A glutamate on one strand of the target, 6-carboxy-5,6,7,8-tetrahydropterin synthase from an Acidobacteriota bacterium, is hemmed in by aromatic and basic side chains of a 94-residue minibinder. Around it, the site spreads over strands, loops and helices.

Target sequence: MTWTLRKTFRFEAAHHLPQHQGKCRRVRGHSWVAAVEVAGRVLQTEGAAIDMVRDYGDLDGVVDPLVEQYLDHYDLNETTALPNPTSEAIARWLFDRLDGLLPGLVSVTIQETCTSACRYARD

Starting binder: NRRRRRRIFNFLLLLAKSAVDEDDEEELEFLKHFGRRVLRKYGNDNEDDADELAKDLLAFMRELKREHGDDDEEAIESYFREQVRKQFRKYRRR

Folding the sequences together gives this model.
Amino acid sequence: MTWTLRKTFRFEAAHHLPQHQGKCRRVRGHSWVAAVEVAGRVLQTEGAAIDMVRDYGDLDGVVDPLVEQYLDHYDLNETTALPNPTSEAIARWLFDRLDGLLPGLVSVTIQETCTSACRYARD
Amino acid sequence: NRRRRRRIFNFLLLLAKSAVDEDDEEELEFLKHFGRRVLRKYGNDNEDDADELAKDLLAFMRELKREHGDDDEEAIESYFREQVRKQFRKYRRR
């Protein structure tokens, strides 16, 4: 049995997809949501975080600086250096930067619009 | 803080240079969401005011690109500050 913690991080950013033939080739802004999932099999047995896998504030402490430095109110083509910043590429970009900083990291989901999202997950 | 404000200003300029499509429902919803966040700083949760601010932001970004896209950053910032002061004054009184 596994507990999975999920926390969302909202940011506004612009991007474009240079190889695309449609409107995505033009620089456009979106209100994005990044969802980060961390899993554990054991609850803490003492202290202020008793009965938690992890304090949600620990997720904030790792993710918020990346959002502030690279994502929120930026042109993602520039700040991530991704040649083609699709939701898939951004999800992997964020996962790779969180991996090793968040023990138990399972997935990053990037929601570009209210109706579309891409989940990049550890198997 | 001044660094975050400058970043938001540069972001608005980037959007203005991209020629936002007012007929694109997703781009209009983005501007409405951004406008709503601005209005909450002034205690205004009125949805009609948020919609009107989004339209004003679109018009402002088009004017900024058309009239000032080649100006230096200091001139653009001064123009932006003046227009924001004028536009937000009317929303603060509603």

The binder's first helix lies against target Ala13, Ala14, Val27, Glu68, His73 and Tyr74, and its second meets Arg28 through Ser31. Both reach that glutamate, Glu12. All structures and outcomes here are computed, not measured. Each mutant carries one swap in the binder and is compared with the reference, the best design up to that point.

## Mutant 1: Ser18Pro

If Ser18Pro were built, would it be expected to outbind the reference?

Result: Probably not; it is predicted to fall far short. Binder Ser18, late in the first helix, rests against target Val27 and hydrogen-bonds to its backbone. With proline, the binder cannot be placed reliably. Proline lacks the hydroxyl, and its ring may crowd the site or distort the helix.

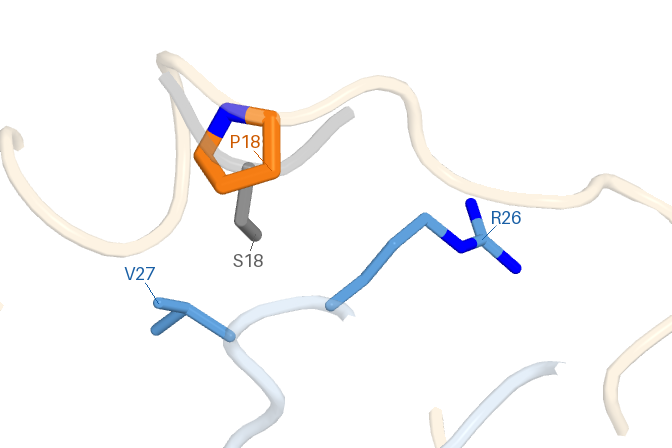
Ser18Pro near target Arg26 and Val27, with the old side chain gray, the new one orange and target residues blue. In every panel, a dashed line is a polar contact in that particular model; only those that persist from model to model count as bonds in the text.

## Mutant 2: Ile8Val

Should I expect Ile8Val to leave binding intact, or change it?

Result: Expect it to stay about the same. Both side chains touch target His73 from the first helix, so the smaller one apparently suffices. A backbone hydrogen bond from binder Ala19 to target Arg26 disappears at no evident cost.

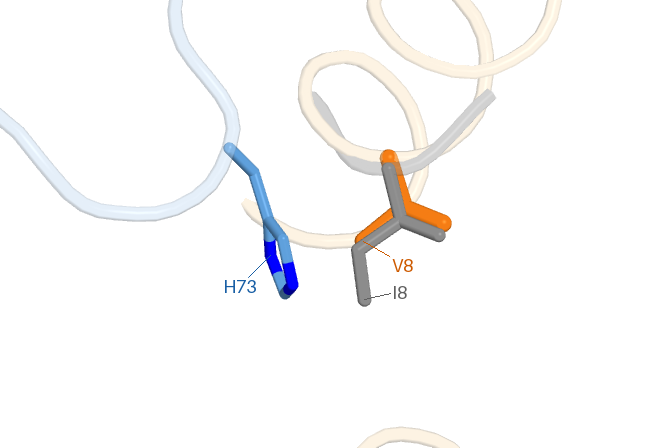
Ile8Val beside target His73.

## Mutant 3: Phe30Asp

Should I expect Phe30Asp to boost binding?

Result: No, expect a steep decline. Binder Phe30, in the second helix, covers target Glu12, Gly29, His30 and Ser31. The aspartate mutant has no dependable bound arrangement. It probably suffers both from losing a nonpolar cover and from bringing negative charge close to Glu12.

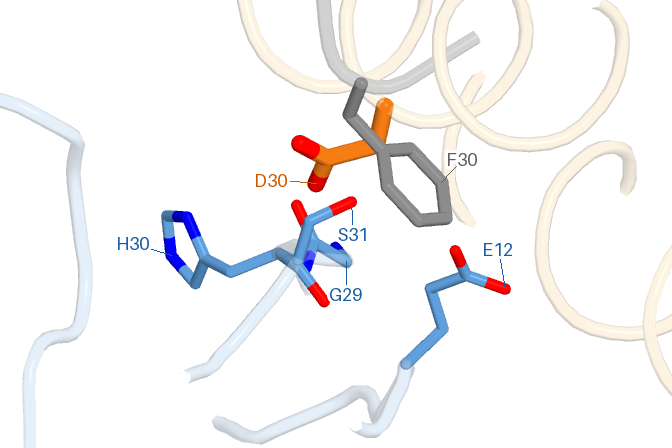
Phe30Asp laid onto the earlier design's pose, with target Glu12, Gly29, His30 and Ser31.

## Mutant 4: Tyr79Phe

Is Tyr79Phe predicted to be favourable or unfavourable for binding?

Result: Neither; it looks neutral. This position in the binder's fourth helix makes no lasting contact with the target, with or without the hydroxyl.

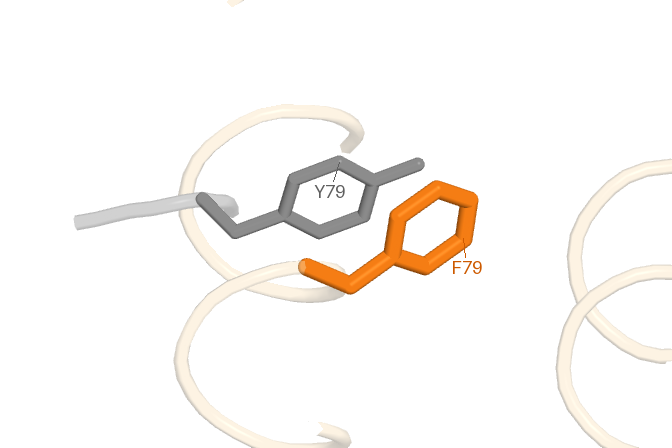
Tyr79Phe, with no target residue close enough to draw.

## Mutant 5: Ser18Leu

With Ser18Leu, would the modelled binder hold the target more firmly?

Result: No, it is predicted to hold far less firmly. Leucine might seem a natural partner for target Val27, yet serine's contact and hydrogen bond give way to an uncertain placement of the whole binder. Leucine suits helices, so crowding or the missing hydroxyl is a likelier cause, and either would also fit proline.

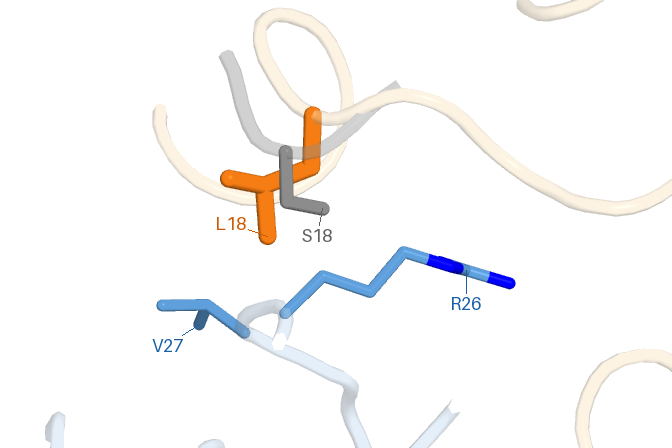
Ser18Leu near target Arg26 and Val27.

## Mutant 6: His33Glu

What is the expected binding outcome of His33Glu?

Result: Probably unchanged binding. Glutamate keeps the histidine's contact with target Ser31, from the second helix, and adds a salt bridge to target Arg10. It also sits near the like charge of target Glu12, so attraction and repulsion may cancel.

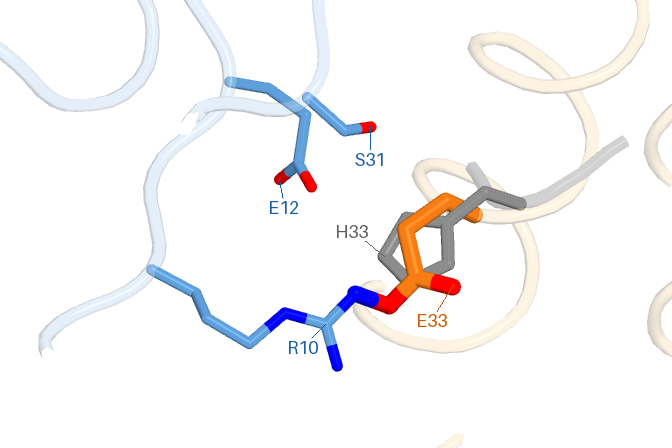
His33Glu with target Arg10, Glu12 and Ser31.

## Mutant 7: His33Lys

Assuming His33Lys were made, would it be predicted to beat the reference?

Result: Probably not; their predicted binding is about even. Lysine also leans on target Ser31, and forms no salt bridge. Since either charge is tolerated, this position seems to ask for little beyond that contact.

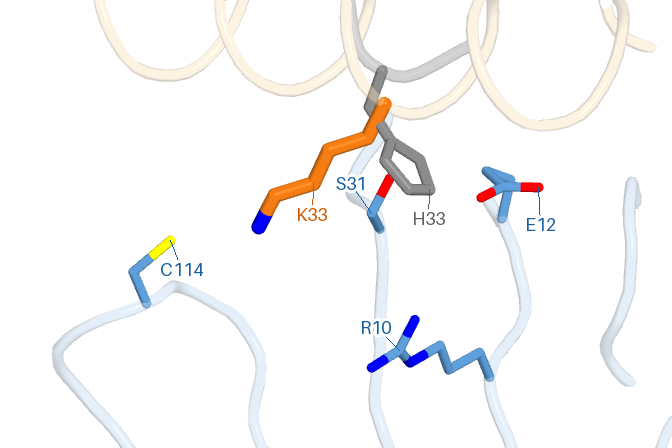
His33Lys with target Arg10, Glu12, Ser31 and Cys114.

## Mutant 8: Glu27Gln

Should I expect Glu27Gln to preserve binding, or alter it?

Result: Expect a change for the better. Binder Glu27, in the second helix, forms a salt bridge with target Arg28. Glutamine instead lies along that arginine and hydrogen-bonds to the backbone of target Gly29, while binder Ala19 loses its bond to target Arg26.

Binder Asp24 and Glu26 already pair with Arg28, so another acid may be redundant, whereas an amide can donate a hydrogen bond. This mutant becomes the reference.

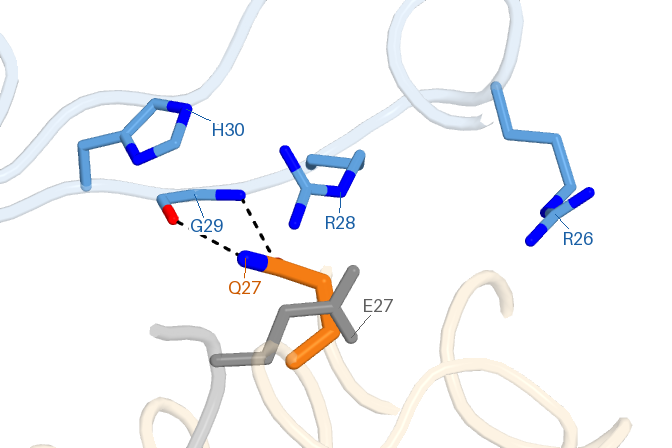
Glu27Gln with target Arg26, Arg28, Gly29 and His30.

## Mutant 9: Gln27His

Should I expect Gln27His to strengthen binding?

Result: No, expect a decline. Histidine keeps neither of glutamine's contacts, with target Arg28 and Gly29, perhaps because its stiff ring cannot reach the same way. Contacts gained by binder Arg7, His33 and Arg37 do not compensate. Simply lacking a negative charge is apparently not enough here.

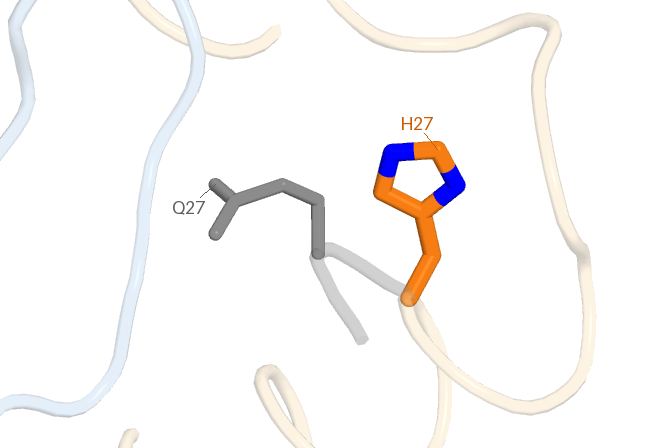
Gln27His, with the old binder laid onto the new pose and no target residue close enough to draw.

## Mutant 10: Val20Asn

Is the predicted effect of Val20Asn on binding favourable or unfavourable?

Result: Favourable. In the loop between the first two helices, valine has no consistent partner, whereas asparagine settles against target Arg26. A polar side chain may suit this charged neighbourhood better.

Other contacts shift too. Binder Asp23 replaces Asp24 in pairing with target Arg28, Arg7 bonds to the backbone of target Glu68, His33 touches target Ser31, and Gln27 loses its contacts. The gain therefore cannot be pinned on one interaction. Asn20 joins Gln27 in the reference.

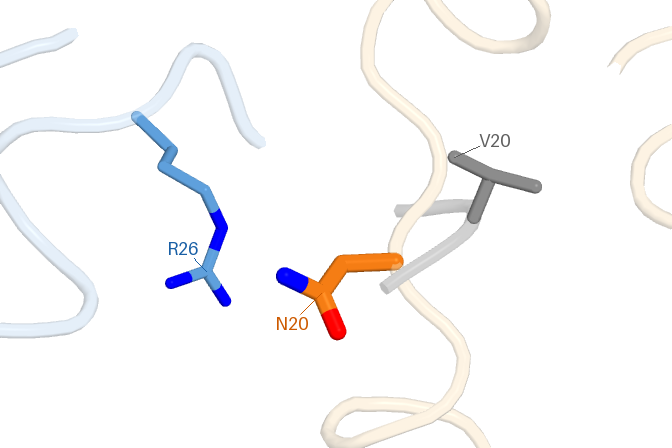
Val20Asn beside target Arg26, with the old binder laid onto the new pose.

## Mutant 11: Leu58Met

Had the binder carried Leu58Met, would its predicted grip be firmer?

Result: No, the predicted grip is about as firm as before. One nonpolar residue replaces another in the third helix, and neither engages the target.

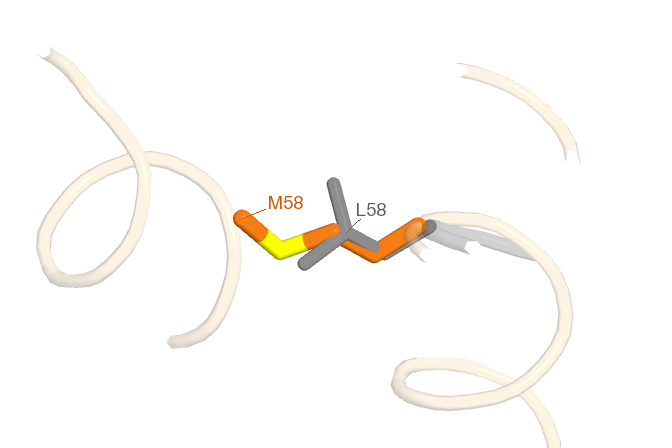
Leu58Met, with no target residue near enough to show.

## Mutant 12: Leu14Phe

What binding outcome is expected from Leu14Phe?

Result: Probably diminished binding. Binder Leu14, in the first helix, fits against target Val27 and Asp75. Phenylalanine touches both and reaches target Ala14 too. Meanwhile, binder Glu22 gains a salt bridge to target Arg26, and Asp23 loses its bridge to target Arg28. The contacts alone do not explain the decline, though the ring may be too bulky.

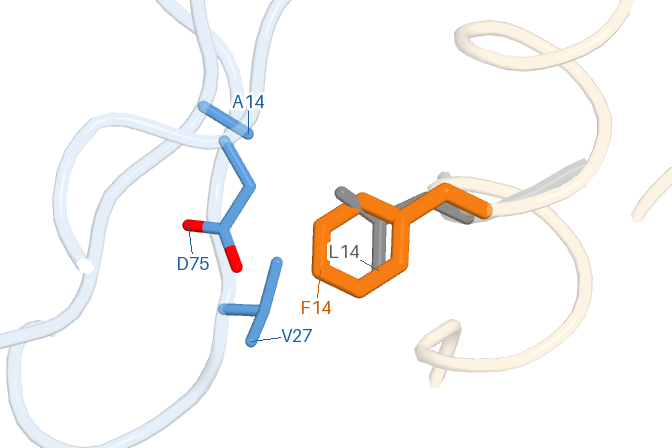
Leu14Phe with target Ala14, Val27 and Asp75.

## Mutant 13: Phe30Leu

If Phe30Leu were built, would it be expected to bind better than the reference?

Result: Most likely, yes. Leucine covers the same target residues as phenylalanine: Glu12, Gly29, His30 and Ser31. Binder Arg37 gains a hydrogen bond to the backbone of target Arg10, while binder Phe11 leaves target Tyr74 and Asp23 releases target Arg28.

Unlike aspartate, leucine keeps the cover nonpolar, and being smaller than the ring it may let the helix seat better. Leu30 is carried into the reference.

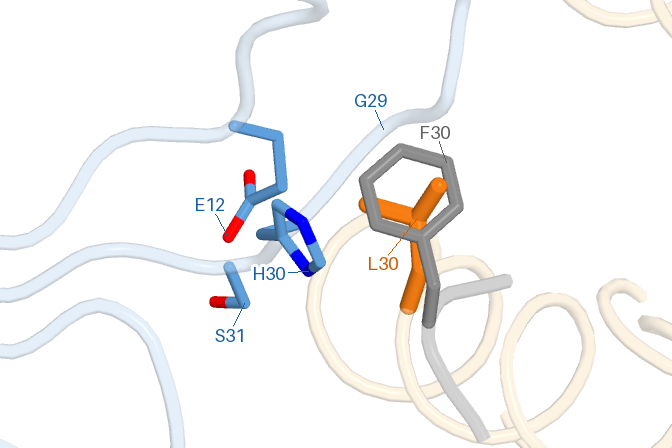
Phe30Leu with target Glu12, Gly29, His30 and Ser31.

## Mutant 14: Phe9Ile

Should I expect Phe9Ile to change binding, or leave it intact?

Result: Expect it to remain about intact. Although position 9 lies in the first helix, next to binder Ile8, neither residue tried here stays in contact with the target.

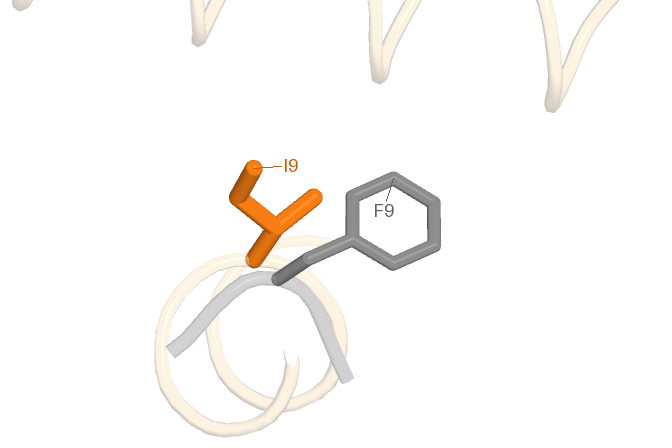
Phe9Ile, with no target residue within drawing range.

## Mutant 15: Asp23Pro

Should I expect a boost in binding from Asp23Pro?

Result: No, expect a large drop. In the reference, binder loop residue Asp23 forms a salt bridge with target Arg26, and proline offers no replacement. Binder Ile8 also leaves target His73, and Leu14 leaves target Val27 and Asp75. Contacts regained by binder Ser18, Asp24 and Gln27 do not offset this. Such distant changes suggest that a stiffened loop shifts the first helix.

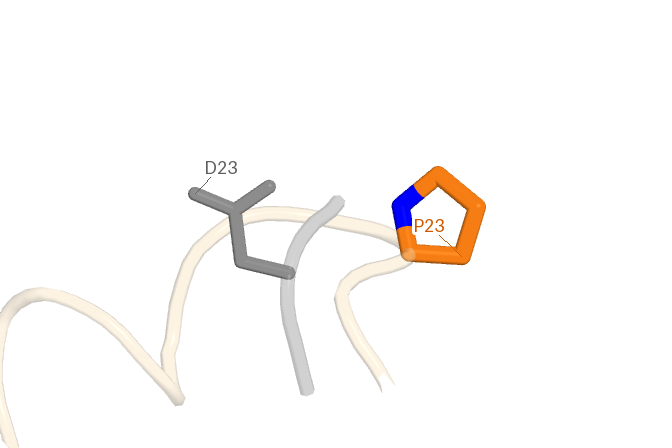
Asp23Pro, with the old binder laid onto the new pose and no target residue close enough to draw.

## Mutant 16: Arg37Ala

Does Arg37Ala look favourable or unfavourable for predicted binding?

Result: Strongly unfavourable. From the second helix, binder Arg37 forms salt bridges with target Glu12 and Asp72, lies along target Arg10 and bonds to its backbone. Alanine only grazes Glu12. Binder His33 now touches Glu12, but Ile8 loses target His73, and Asn20 and Asp23 lose target Arg26. Arginine's reach and charge probably anchor the binder on this acidic patch.

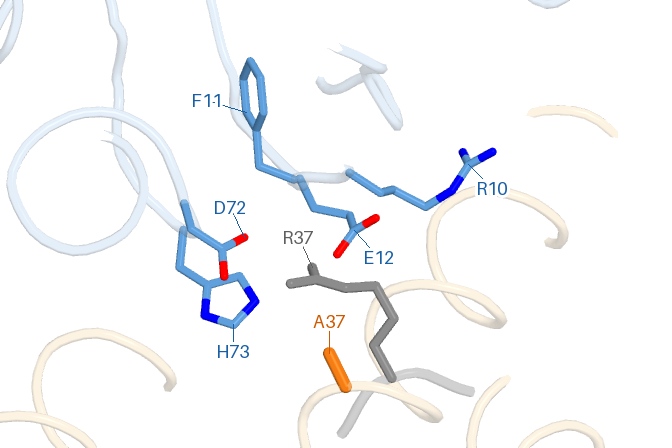
Arg37Ala with target Arg10, Phe11, Glu12, Asp72 and His73.

## Mutant 17: Ser18Thr

Given Ser18Thr, would the modelled binder hold on more tightly?

Result: No, its predicted hold is far weaker. In this reference, serine rests against target Val27 without a steady hydrogen bond; threonine scarcely reaches it. Binder Leu14 trades target Asp75 for Ala14, Glu22 engages target Arg26 as Asn20 leaves it, and Arg7 loses its bond to the backbone of target Glu68.

Threonine keeps a hydroxyl, so limited room is the inference that best fits all three swaps at this position.

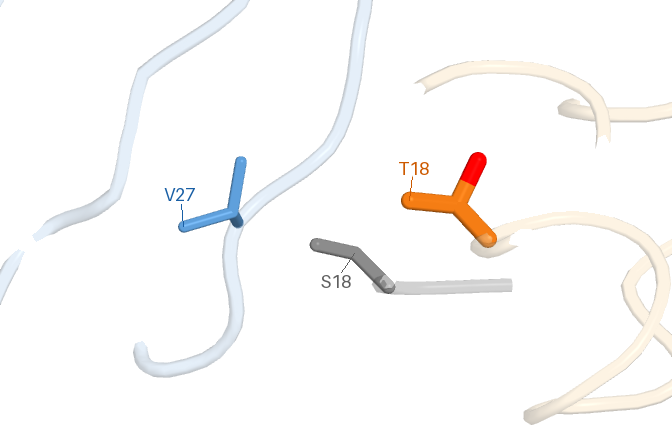
Ser18Thr beside target Val27.

## What the target wants

The best design overall is Val20Asn+Glu27Gln+Phe30Leu, predicted to bind far better than the starting binder, with a confidently modelled interface.

Final binder: NRRRRRRIFNFLLLLAKSANDEDDEEQLELLKHFGRRVLRKYGNDNEDDADELAKDLLAFMRELKREHGDDDEEAIESYFREQVRKQFRKYRRR

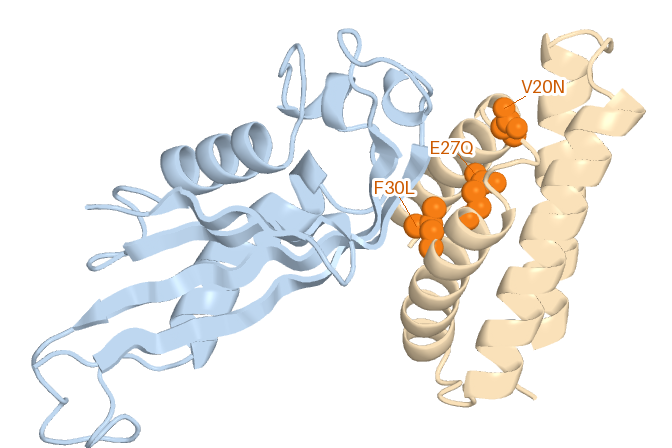
The whole final complex, with the target pale blue, the binder pale orange and side chains that differ from the start as orange spheres.

The predictions favour a long, positive side chain at binder position 37, facing target Glu12 and Asp72, and a small serine at 18 against target Val27. They prefer leucine to phenylalanine at both 14 and 30. Around target Arg26, they favour asparagine at 20 and aspartate at 23. Glutamine is the best residue tried at 27, although its direct contacts do not persist.

The modelled interface also rests on residues never swapped: binder Arg4 and Arg7 pair with target Glu68, Glu26 pairs with target Arg28, and Phe11 and Phe34 cover target Glu12 and His73. Binder positions 8, 9, 33, 58 and 79 tolerate the swaps tried.

The predictions argue most strongly against extra bulk at binder position 18, negative charge at 30, proline at 23 and cutting back the arginine at 37.